Nanobody design against a bacterial DUF86 domain-containing protein

An isoleucine on a helix of the target forms the hub of this site, with a hydrophobic patch to one side and polar and charged residues around the rim. The target is a bacterial DUF86 domain-containing protein, possibly one domain of a longer chain, and the binder is a nanobody (VHH). All structures and binding effects described here come from computation, not measurement.

Target sequence: MVNDVILNKIQTIDRCLKRINEVYENNPENLKDYTKQDSIILNLQRASEACIDIAMHICSEERLGIPQNSRDAFELLEENKIIDFKLLRKLKAMVGFRNIAVHDYQSINIEIVKSIIENHLQDFIEFKNVILKYIKR

Starting binder sequence: QVQLQESGGGLVQAGGSLRLSCAASGNTFSDDIMGWYRQAPGKEREFVAAILGEGMTFYADSVKGRFTISRDNAKNTVYLQMNSLKPEDTAVYYCASNGEKYWGQGTQVTVSS

Predicted structure:
């Protein structure tokens, strides 16, 4: 398996999560600053896109099928037992957040952003760890 | 282009339960952030709960453990199950779609002591 693309995207996930934590500083007051908001939301978007790119790459390299969209790529991973159903649901939710961030940015509820930072950044780490284990097999 | 219609509000005694429904039309439902907000008389509209995708859920601290948000993508409907209702839950409850872009007309919930 050619892993350079996957490892590069994993580095992107790590950089995005680091930046989110640096800007947020465990302090919800930082989300009142529009520049900090923008930085956090952009990095959530980029982390989600990196996860999509990994899934698309694996589907192509392992010939799992041709995904019709981002969610379909994750579904193919789950159908082929690369990720489990619980992780599939988390990743599909992050695609939903990413779609709003790209297309309807002004409609984002900052309380949802806060909750993602506090409770769901581990979802990206879980995906990263599953993929790292997968490519070492 | 999204139309939202709430239902299920009414009068209930403290400690009781209600289930609110919000039927959505006009857009792809399964990928949206769907949410419930409420506005009590003389107060600002406040966040109650949201659901993202197929089950990532979010709750205001004031309702956590008592309210449950869920969705049925086949029916394009989001639900708010409200248990252990208190008089302070009295408000007009609004459904919102796509974050806070589209709003329903609201459904009144009144909790009497």
């Amino acid at each position: 398996m050619v892993n350079d693309v996957i490892l590069n995207k994993i580095q992107t996930i790590d950089r995005c999560l680091k930046r989110i934590n640096e800007v947020y500083e465990n302090n919800p007051e930082n989300l009142k600053d529009y520049t900090k908001q923008d930085s956090i939301i952009l990095n959530l978007q980029r982390a989600s896109e990196a996860c999509i790119d990994i899934a698309m790459h694996i589907c192509s390299e392992e010939r799992l099928g041709i995904p019709q969209n981002s969610r379909d790529a994750f579904e193919l991973l789950e159908e082929n037992k690369i990720i489990d159903f619980k992780l599939l649901r988390k990743l599909k939710a992050m695609v939903g957040f990413r779609n709003i961030a790209v297309h309807d940015y002004q409609s984002i509820n900052i309380e949802i952003v806060k909750s993602i930072i506090e409770n769901h950044l581990q979802d990206f780490i879980e995906f990263k760890n599953v993929i790292l284990k997968y490519i070492k097999r | 282009q999204v139309q939202l219609q709430e239902s299920g509000g009414g009068l209930v005694q403290a400690g009781g339960s209600l289930r609110l429904s919000c039927a959505a039309s006009g857009n792809t439902f399964s990928d949206d952030i769907m949410g419930w907000y409420r506005q009590a008389p003389g107060k600002e509209r406040e966040f109650v709960a949201a659901i993202l995708g197929e089950g990532m859920t979010f709750y205001a601290d004031s309702v956590k453990g008592r309210f449950t948000i869920s969705r049925d993508n086949a029916k394009n409907t989001v639900y708010l199950q409200m248990n252990s209702l208190k008089p302070e839950d009295t408000a007009v409850y609004y459904c919102a779609s796509n974050g806070e872009k589209y709003w329903g007309q609201g459904t009144q919930v009144t909790v009497s002591s």

Residues are numbered sequentially along each chain, without an antibody numbering scheme. The hub is target Ile112, which the starting binder surrounds with Ile33 from CDR1 and with Ala50 and Phe58 from CDR2. Binder Leu52 and Met56 cover the adjoining patch around target Ala93, while CDR3 meets target Asp104, Ser107 and Asn109. Every mutation is made in the binder, on the best design so far, which at first is the starting sequence.

Variant 1. Ile33Phe in CDR1 is predicted to weaken binding to the target. The original isoleucine rests against target Ile100 and Ile112, a natural match of aliphatic side chains. With phenylalanine, the complex cannot be modelled reliably, so its new contacts are unknown. A rigid ring may be too bulky for this space, even though it is hydrophobic. Ile33 stays.

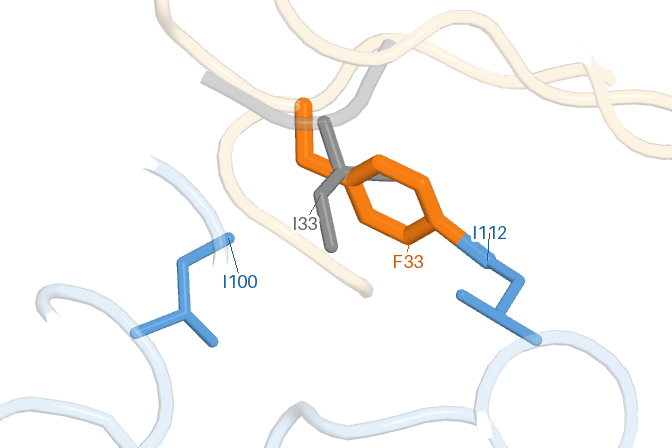
Ile33Phe beside target Ile100 and Ile112, with the old side chain in gray, the new one in orange and the target's residues in blue. Dashes in these pictures mark polar contacts in a single prediction; the description keeps to bonds found in a majority of the models.

Variant 2. With Asp31Glu introduced in CDR1, the predicted affinity holds about steady. Aspartate lies against target Arg71 and forms a salt bridge with it, and glutamate does the same. The long, flexible arginine can probably meet a carboxylate at either distance. The mutation offers no clear gain and is not carried forward.

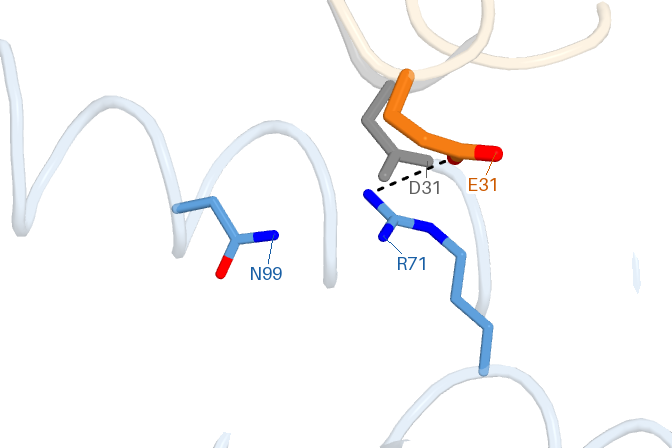
Asp31Glu with target Arg71 and Asn99.

Variant 3. Once Phe58Tyr is made in CDR2, the modelled interaction is severely undermined. Phenylalanine lies across target Ile112, Ser115 and Ile116, and the tyrosine variant has no dependable placement on the target. The only addition is a hydroxyl, which may crowd this largely nonpolar surface or become buried without a hydrogen-bonding partner. Phe58 is retained.

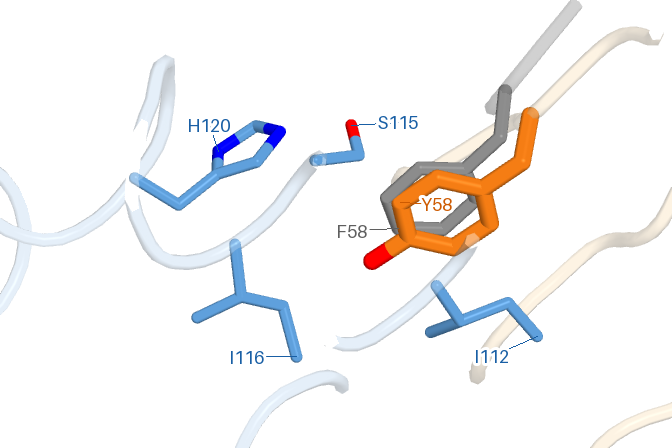
Phe58Tyr with target Ile112, Ser115, Ile116 and His120.

Variant 4. Between the best design so far and the variant with Met56Thr in CDR2 and Gly99Tyr in CDR3, the better predicted binder is the former, by a wide margin. Met56 reaches target Ala93, Met94 and His120, while Gly99 only grazes target Ile100 and Ser107. The variant's binding geometry is uncertain. Threonine could be too short to replace methionine, and tyrosine could be too large for a glycine's place, but this pair does not separate those possibilities. Neither mutation is kept.

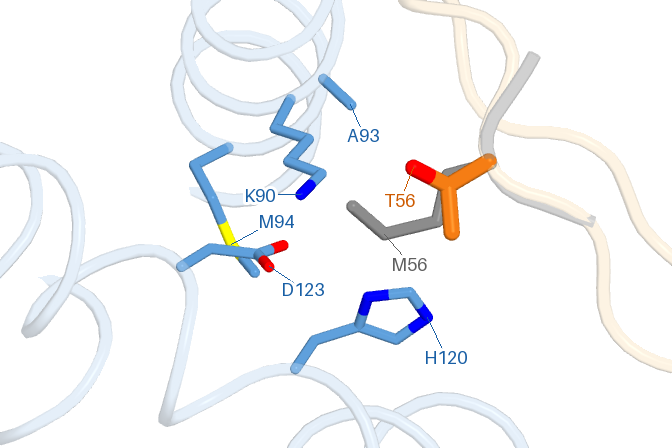
Met56Thr, with the variant overlaid on the earlier design's pose, near target Lys90, Ala93, Met94, His120 and Asp123.

Variant 5. The computed verdict on Lys101Tyr in CDR3 is that it is detrimental. Lysine forms a salt bridge with Asp104 in a target loop, whereas the uncharged tyrosine hardly reaches that residue. Binder Asn98 also loses its hydrogen bond to Asp104, and binder Glu100 no longer sits snugly against target Asn109. The charge pair thus appears to help hold the neighboring CDR3 residues in place. Lys101 stays.

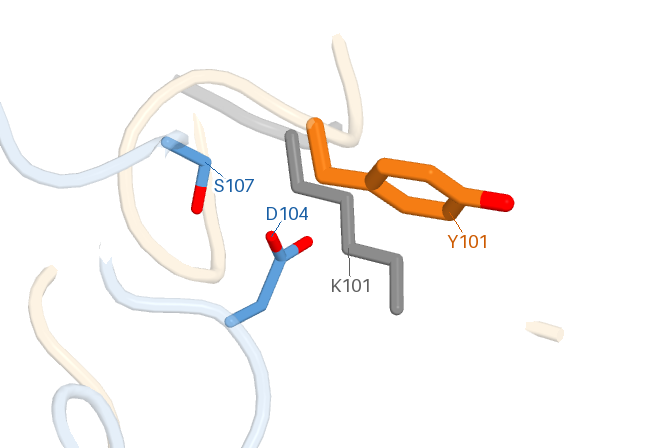
Lys101Tyr with target Asp104 and Ser107.

Variant 6. Glu54Asp in CDR2 is predicted to be strongly unfavorable for binding. Glu54 makes a salt bridge with target Lys92 and a hydrogen bond involving the backbone with target Arg89. The aspartate variant yields no trustworthy model of the complex. Since the charge is unchanged, the shorter reach or different backbone preferences of aspartate may be responsible. The same shortening need not matter at every salt bridge, as position 31 accepts either acid. Glu54 remains.

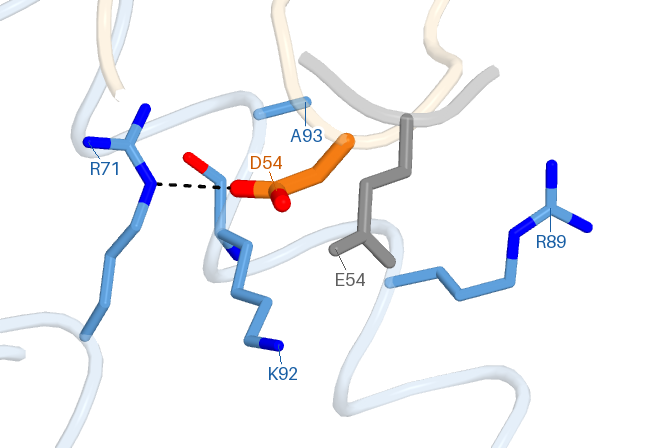
Glu54Asp with target Arg71, Arg89, Lys92 and Ala93.

Variant 7. Gly99Phe and Glu100Tyr together in CDR3 greatly weaken predicted binding. Beside the lightly contacting Gly99, binder Glu100 pairs backbone to backbone with target Ser107, and it both touches and hydrogen bonds to target Asn109. With the aromatic pair in place, the binder cannot be positioned with any certainty. Adjacent rings may disrupt the close approach that backbone pairing needs, although neither mutation can be blamed individually. Both are dropped.

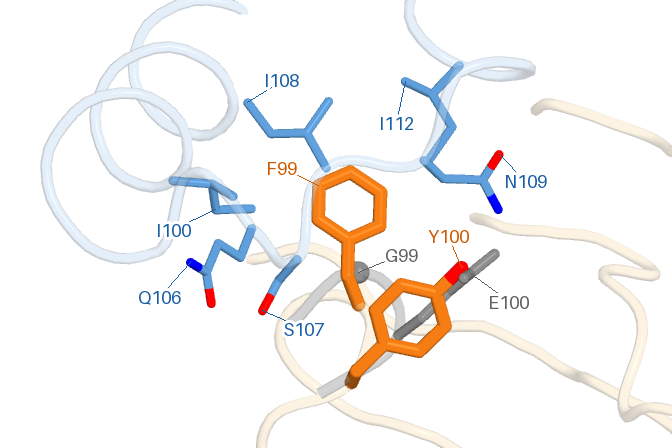
Gly99Phe and Glu100Tyr with target Ile100, Gln106, Ser107, Ile108, Asn109 and Ile112.

Variant 8. With Leu52Trp in CDR2 and Lys101Pro in CDR3 introduced, the predicted affinity falls sharply. Leu52 nestles against target Ala93, Gly96 and Phe97, where the small alanine and glycine let it come close to the helix. No reliable bound arrangement emerges for the variant. Tryptophan may overfill that hollow, while proline removes the charge that pairs with target Asp104 and constrains the backbone. Either could account for the loss, and neither is kept.

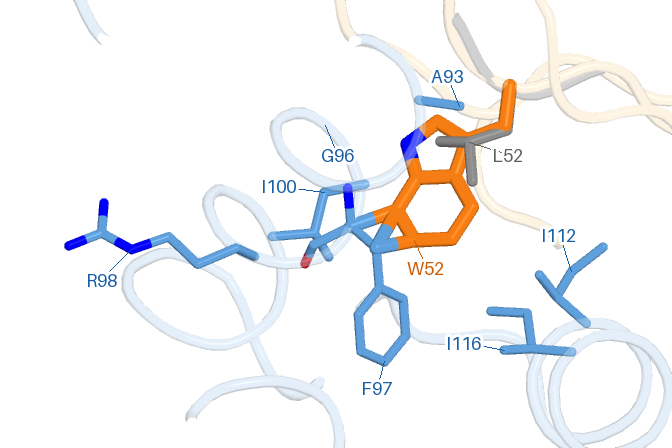
Leu52Trp with target Ala93, Gly96, Phe97, Ile100, Ile112 and Ile116.

Variant 9. Once Ile33Trp is made in CDR1, the predicted interaction is undermined. As with phenylalanine, the isoleucine's contacts with target Ile100 and Ile112 give way to a complex too uncertain to interpret. The similar outcome for both rings suggests that this space suits a compact aliphatic side chain better than an aromatic one. Ile33 is again retained.

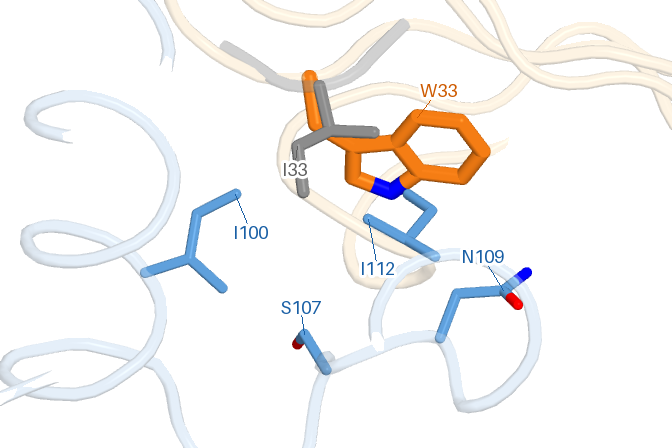
Ile33Trp with target Ile100, Ser107, Asn109 and Ile112.

Variant 10. Of the Gly99Val variant and the best design so far, the latter is expected to bind far better. Glycine makes only glancing contact with target Ile100 and Ser107, yet replacing it alone leaves the binding mode unresolved. CDR3 may need a backbone shape that glycine allows, or there may be no room for a side chain. Losing this glycine could therefore also explain variants 4 and 7, which leaves the effects of their other mutations open. Gly99 stays.

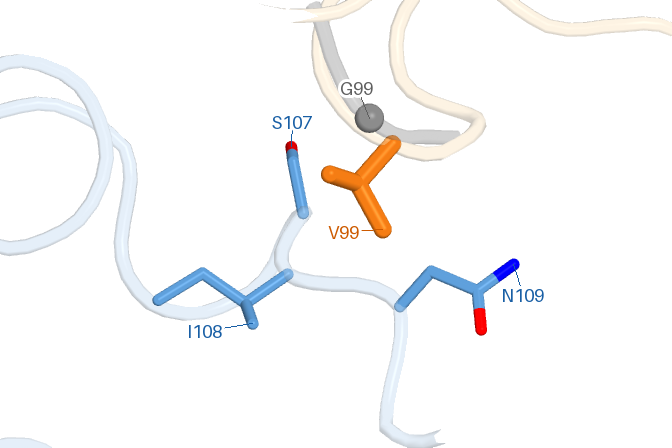
Gly99Val, with the variant overlaid on the earlier design's pose, near target Ser107, Ile108 and Asn109.

Variant 11. Glu54Gln in CDR2 is computed to be detrimental. Glutamine preserves the backbone hydrogen bond with target Arg89 but, being neutral, loses the salt bridge to target Lys92. This suggests that the charge contributes. The penalty is smaller than for aspartate, so glutamate's length or shape seems to matter as well. Glu54 is kept.

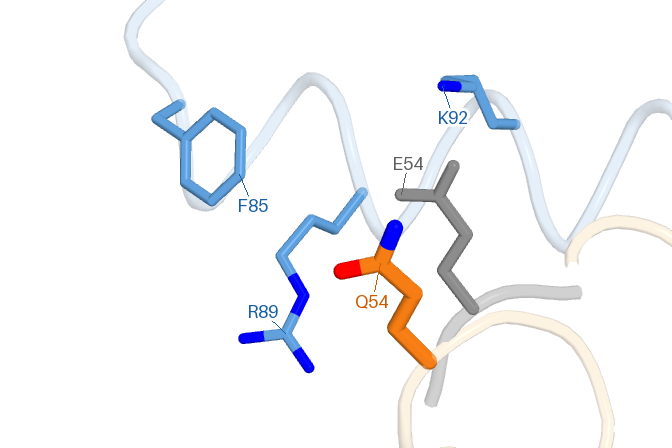
Glu54Gln with target Phe85, Arg89 and Lys92.

Variant 12. The pairing of Glu54Ser and Phe58Gly in CDR2 is highly unfavorable for predicted binding. Serine cannot form the salt bridge with target Lys92, and glycine has no side chain to cover target Ile112, Ser115 and Ile116. The modelling does not settle on a credible complex. Both losses plausibly contribute, but their shares are unknown, and both mutations are discarded.

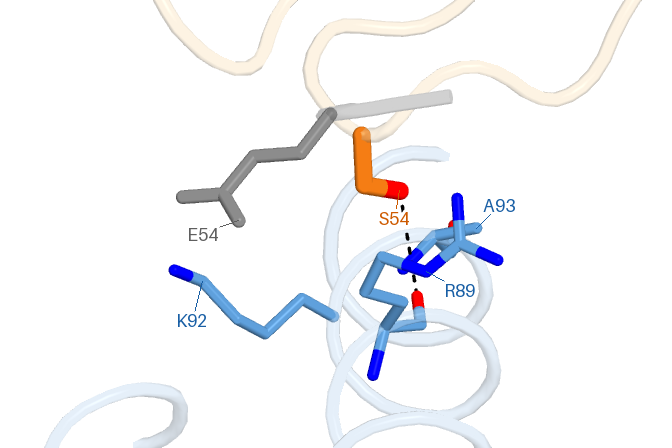
Glu54Ser with target Arg89, Lys92 and Ala93.

Variant 13. Gly55Val in CDR2 is predicted to strengthen binding to the target. Glycine only brushes target Arg89, whereas valine presses against it, probably using the nonpolar stretch of the arginine side chain. Binder Lys101 also settles closer against target Asp104. In exchange, binder Glu54 loses its backbone hydrogen bond with Arg89, and binder Glu100 loosens against target Asn109. The added packing appears to outweigh those losses. Val55 is carried forward, and this variant becomes the best design so far.

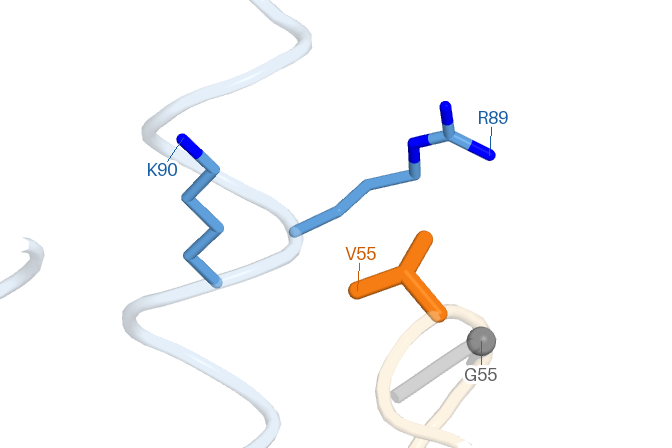
Gly55Val with target Arg89 and Lys90.

Variant 14. With Phe58Ile introduced in CDR2, the predicted affinity rises. Isoleucine keeps the contacts with target Ile112 and Ser115 but does not reach Ile116, and binder Asn98 loses its hydrogen bond to target Asp104. These contact changes do not explain the gain. Taken with the tyrosine result, it suggests that position 58 needs a nonpolar side chain, though not necessarily a ring. Ile58 joins Val55 in the best design so far.

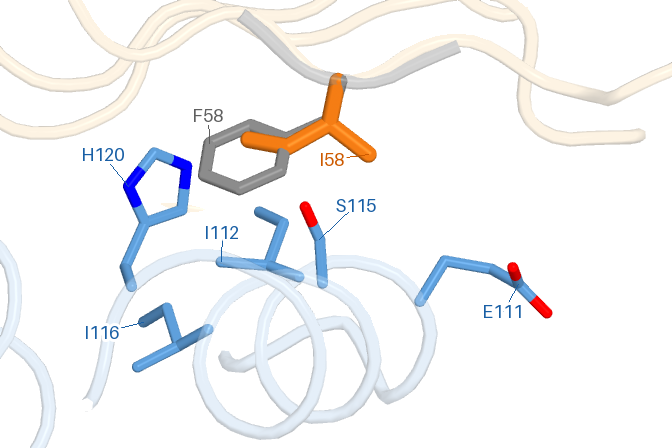
Phe58Ile with target Glu111, Ile112, Ser115, Ile116 and His120.

Variant 15. Once Asn98Thr is made in CDR3, the modelled interaction is weakened. In the best design so far, asparagine only skims target Ile100, Asp104 and Ser107, while threonine makes fuller contact with Ile100 and Asp104. Closer contact therefore does not guarantee a better prediction, and the cause of the loss is unclear. Branching next to the backbone may strain the loop beside binder Gly99. Asn98 stays.

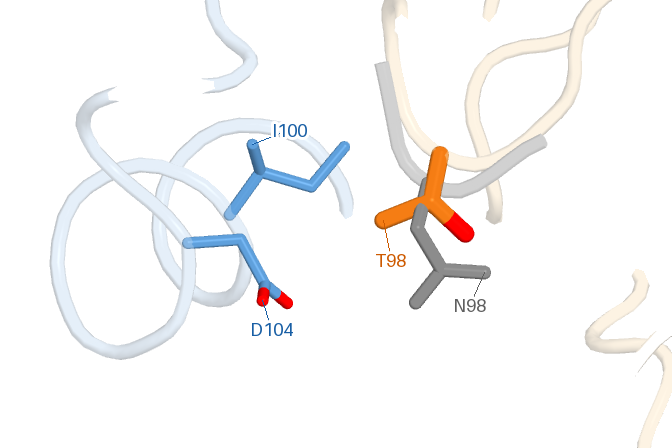
Asn98Thr with target Ile100 and Asp104.

Variant 16. Between the best design so far and the variant with Ile33Leu in CDR1 and Ile58Phe in CDR2, the better predicted binder is the variant. Leucine meets target Ile100 and Ile112 as isoleucine does, the restored phenylalanine regains target Ile116, and binder framework residue Phe47 now contacts Ile112. This comparison cannot divide the credit. However, the sequence differs from variant 13 only by Ile33Leu, which indirectly suggests that leucine fits better when Phe58 is present. Both mutations are carried forward.

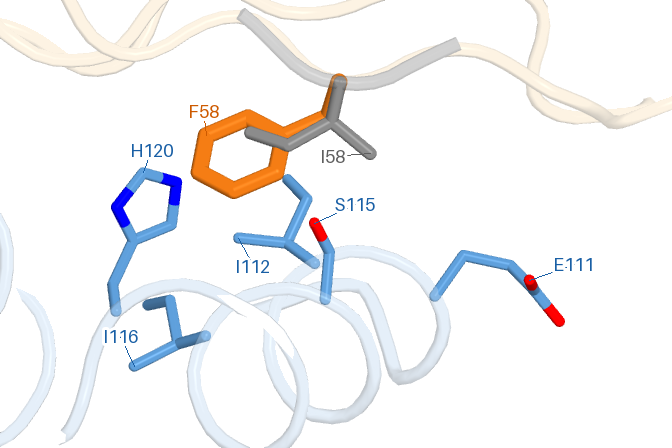
Ile58Phe with target Glu111, Ile112, Ser115, Ile116 and His120.

Variant 17. The predicted effect of Glu100Gln in CDR3 is detrimental. Glutamine keeps the backbone pairing and close contact with target Ser107, and adds a hydrogen bond to that residue's backbone. It gives up both the hydrogen bond and the packing that glutamate has with target Asn109. The Asn109 interaction seems the more valuable, perhaps because a carboxylate is a stronger acceptor than an amide. Glu100 is retained.

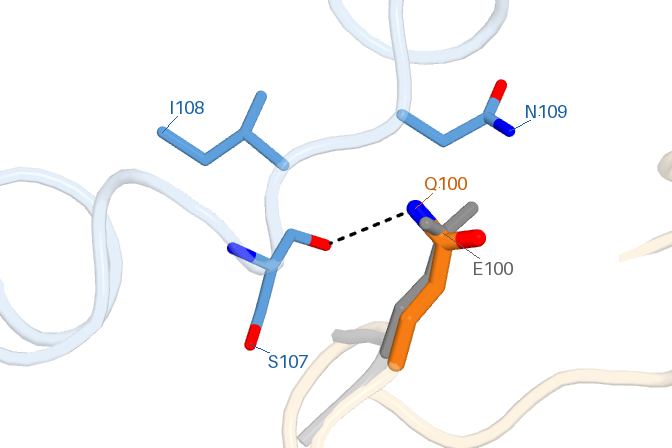
Glu100Gln with target Ser107, Ile108 and Asn109.

The best design overall is variant 16, which differs from the start by Ile33Leu and Gly55Val. It is predicted to bind far better than the starting nanobody, and its interface is modelled with confidence.

Final binder sequence: QVQLQESGGGLVQAGGSLRLSCAASGNTFSDDLMGWYRQAPGKEREFVAAILGEVMTFYADSVKGRFTISRDNAKNTVYLQMNSLKPEDTAVYYCASNGEKYWGQGTQVTVSS

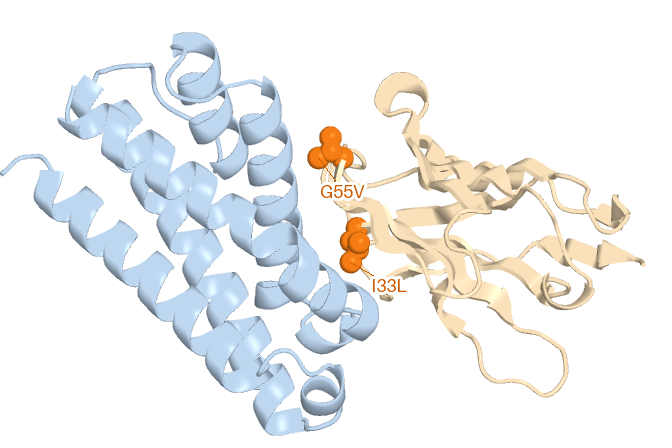
The whole final complex, with the target in pale blue, the binder in pale orange and the side chains that differ from the start as orange spheres.

For this target, the predictions favor close nonpolar packing around its Ile112, supplied by binder Leu33, Phe47, Ala50 and Phe58. Position 33 suits an aliphatic side chain, and position 58 accepts phenylalanine or isoleucine. Binder Leu52 and Met56 cover the patch around target Ala93, though neither is varied alone, and Val55 adds a small hydrophobic group against target Arg89.

At the rim, they favor an acid at binder position 31 for target Arg71, binder Glu100 for target Ser107 and Asn109, and binder Lys101 for target Asp104. Glutamate is preferred at position 54 in the starting design, although its salt bridge to target Lys92 is not among the final modelled contacts. The predictions argue against aromatic rings at 33, tyrosine at 58, threonine at 98, replacing Gly99, shortening Glu54, and removing the charges at 54, 100 or 101.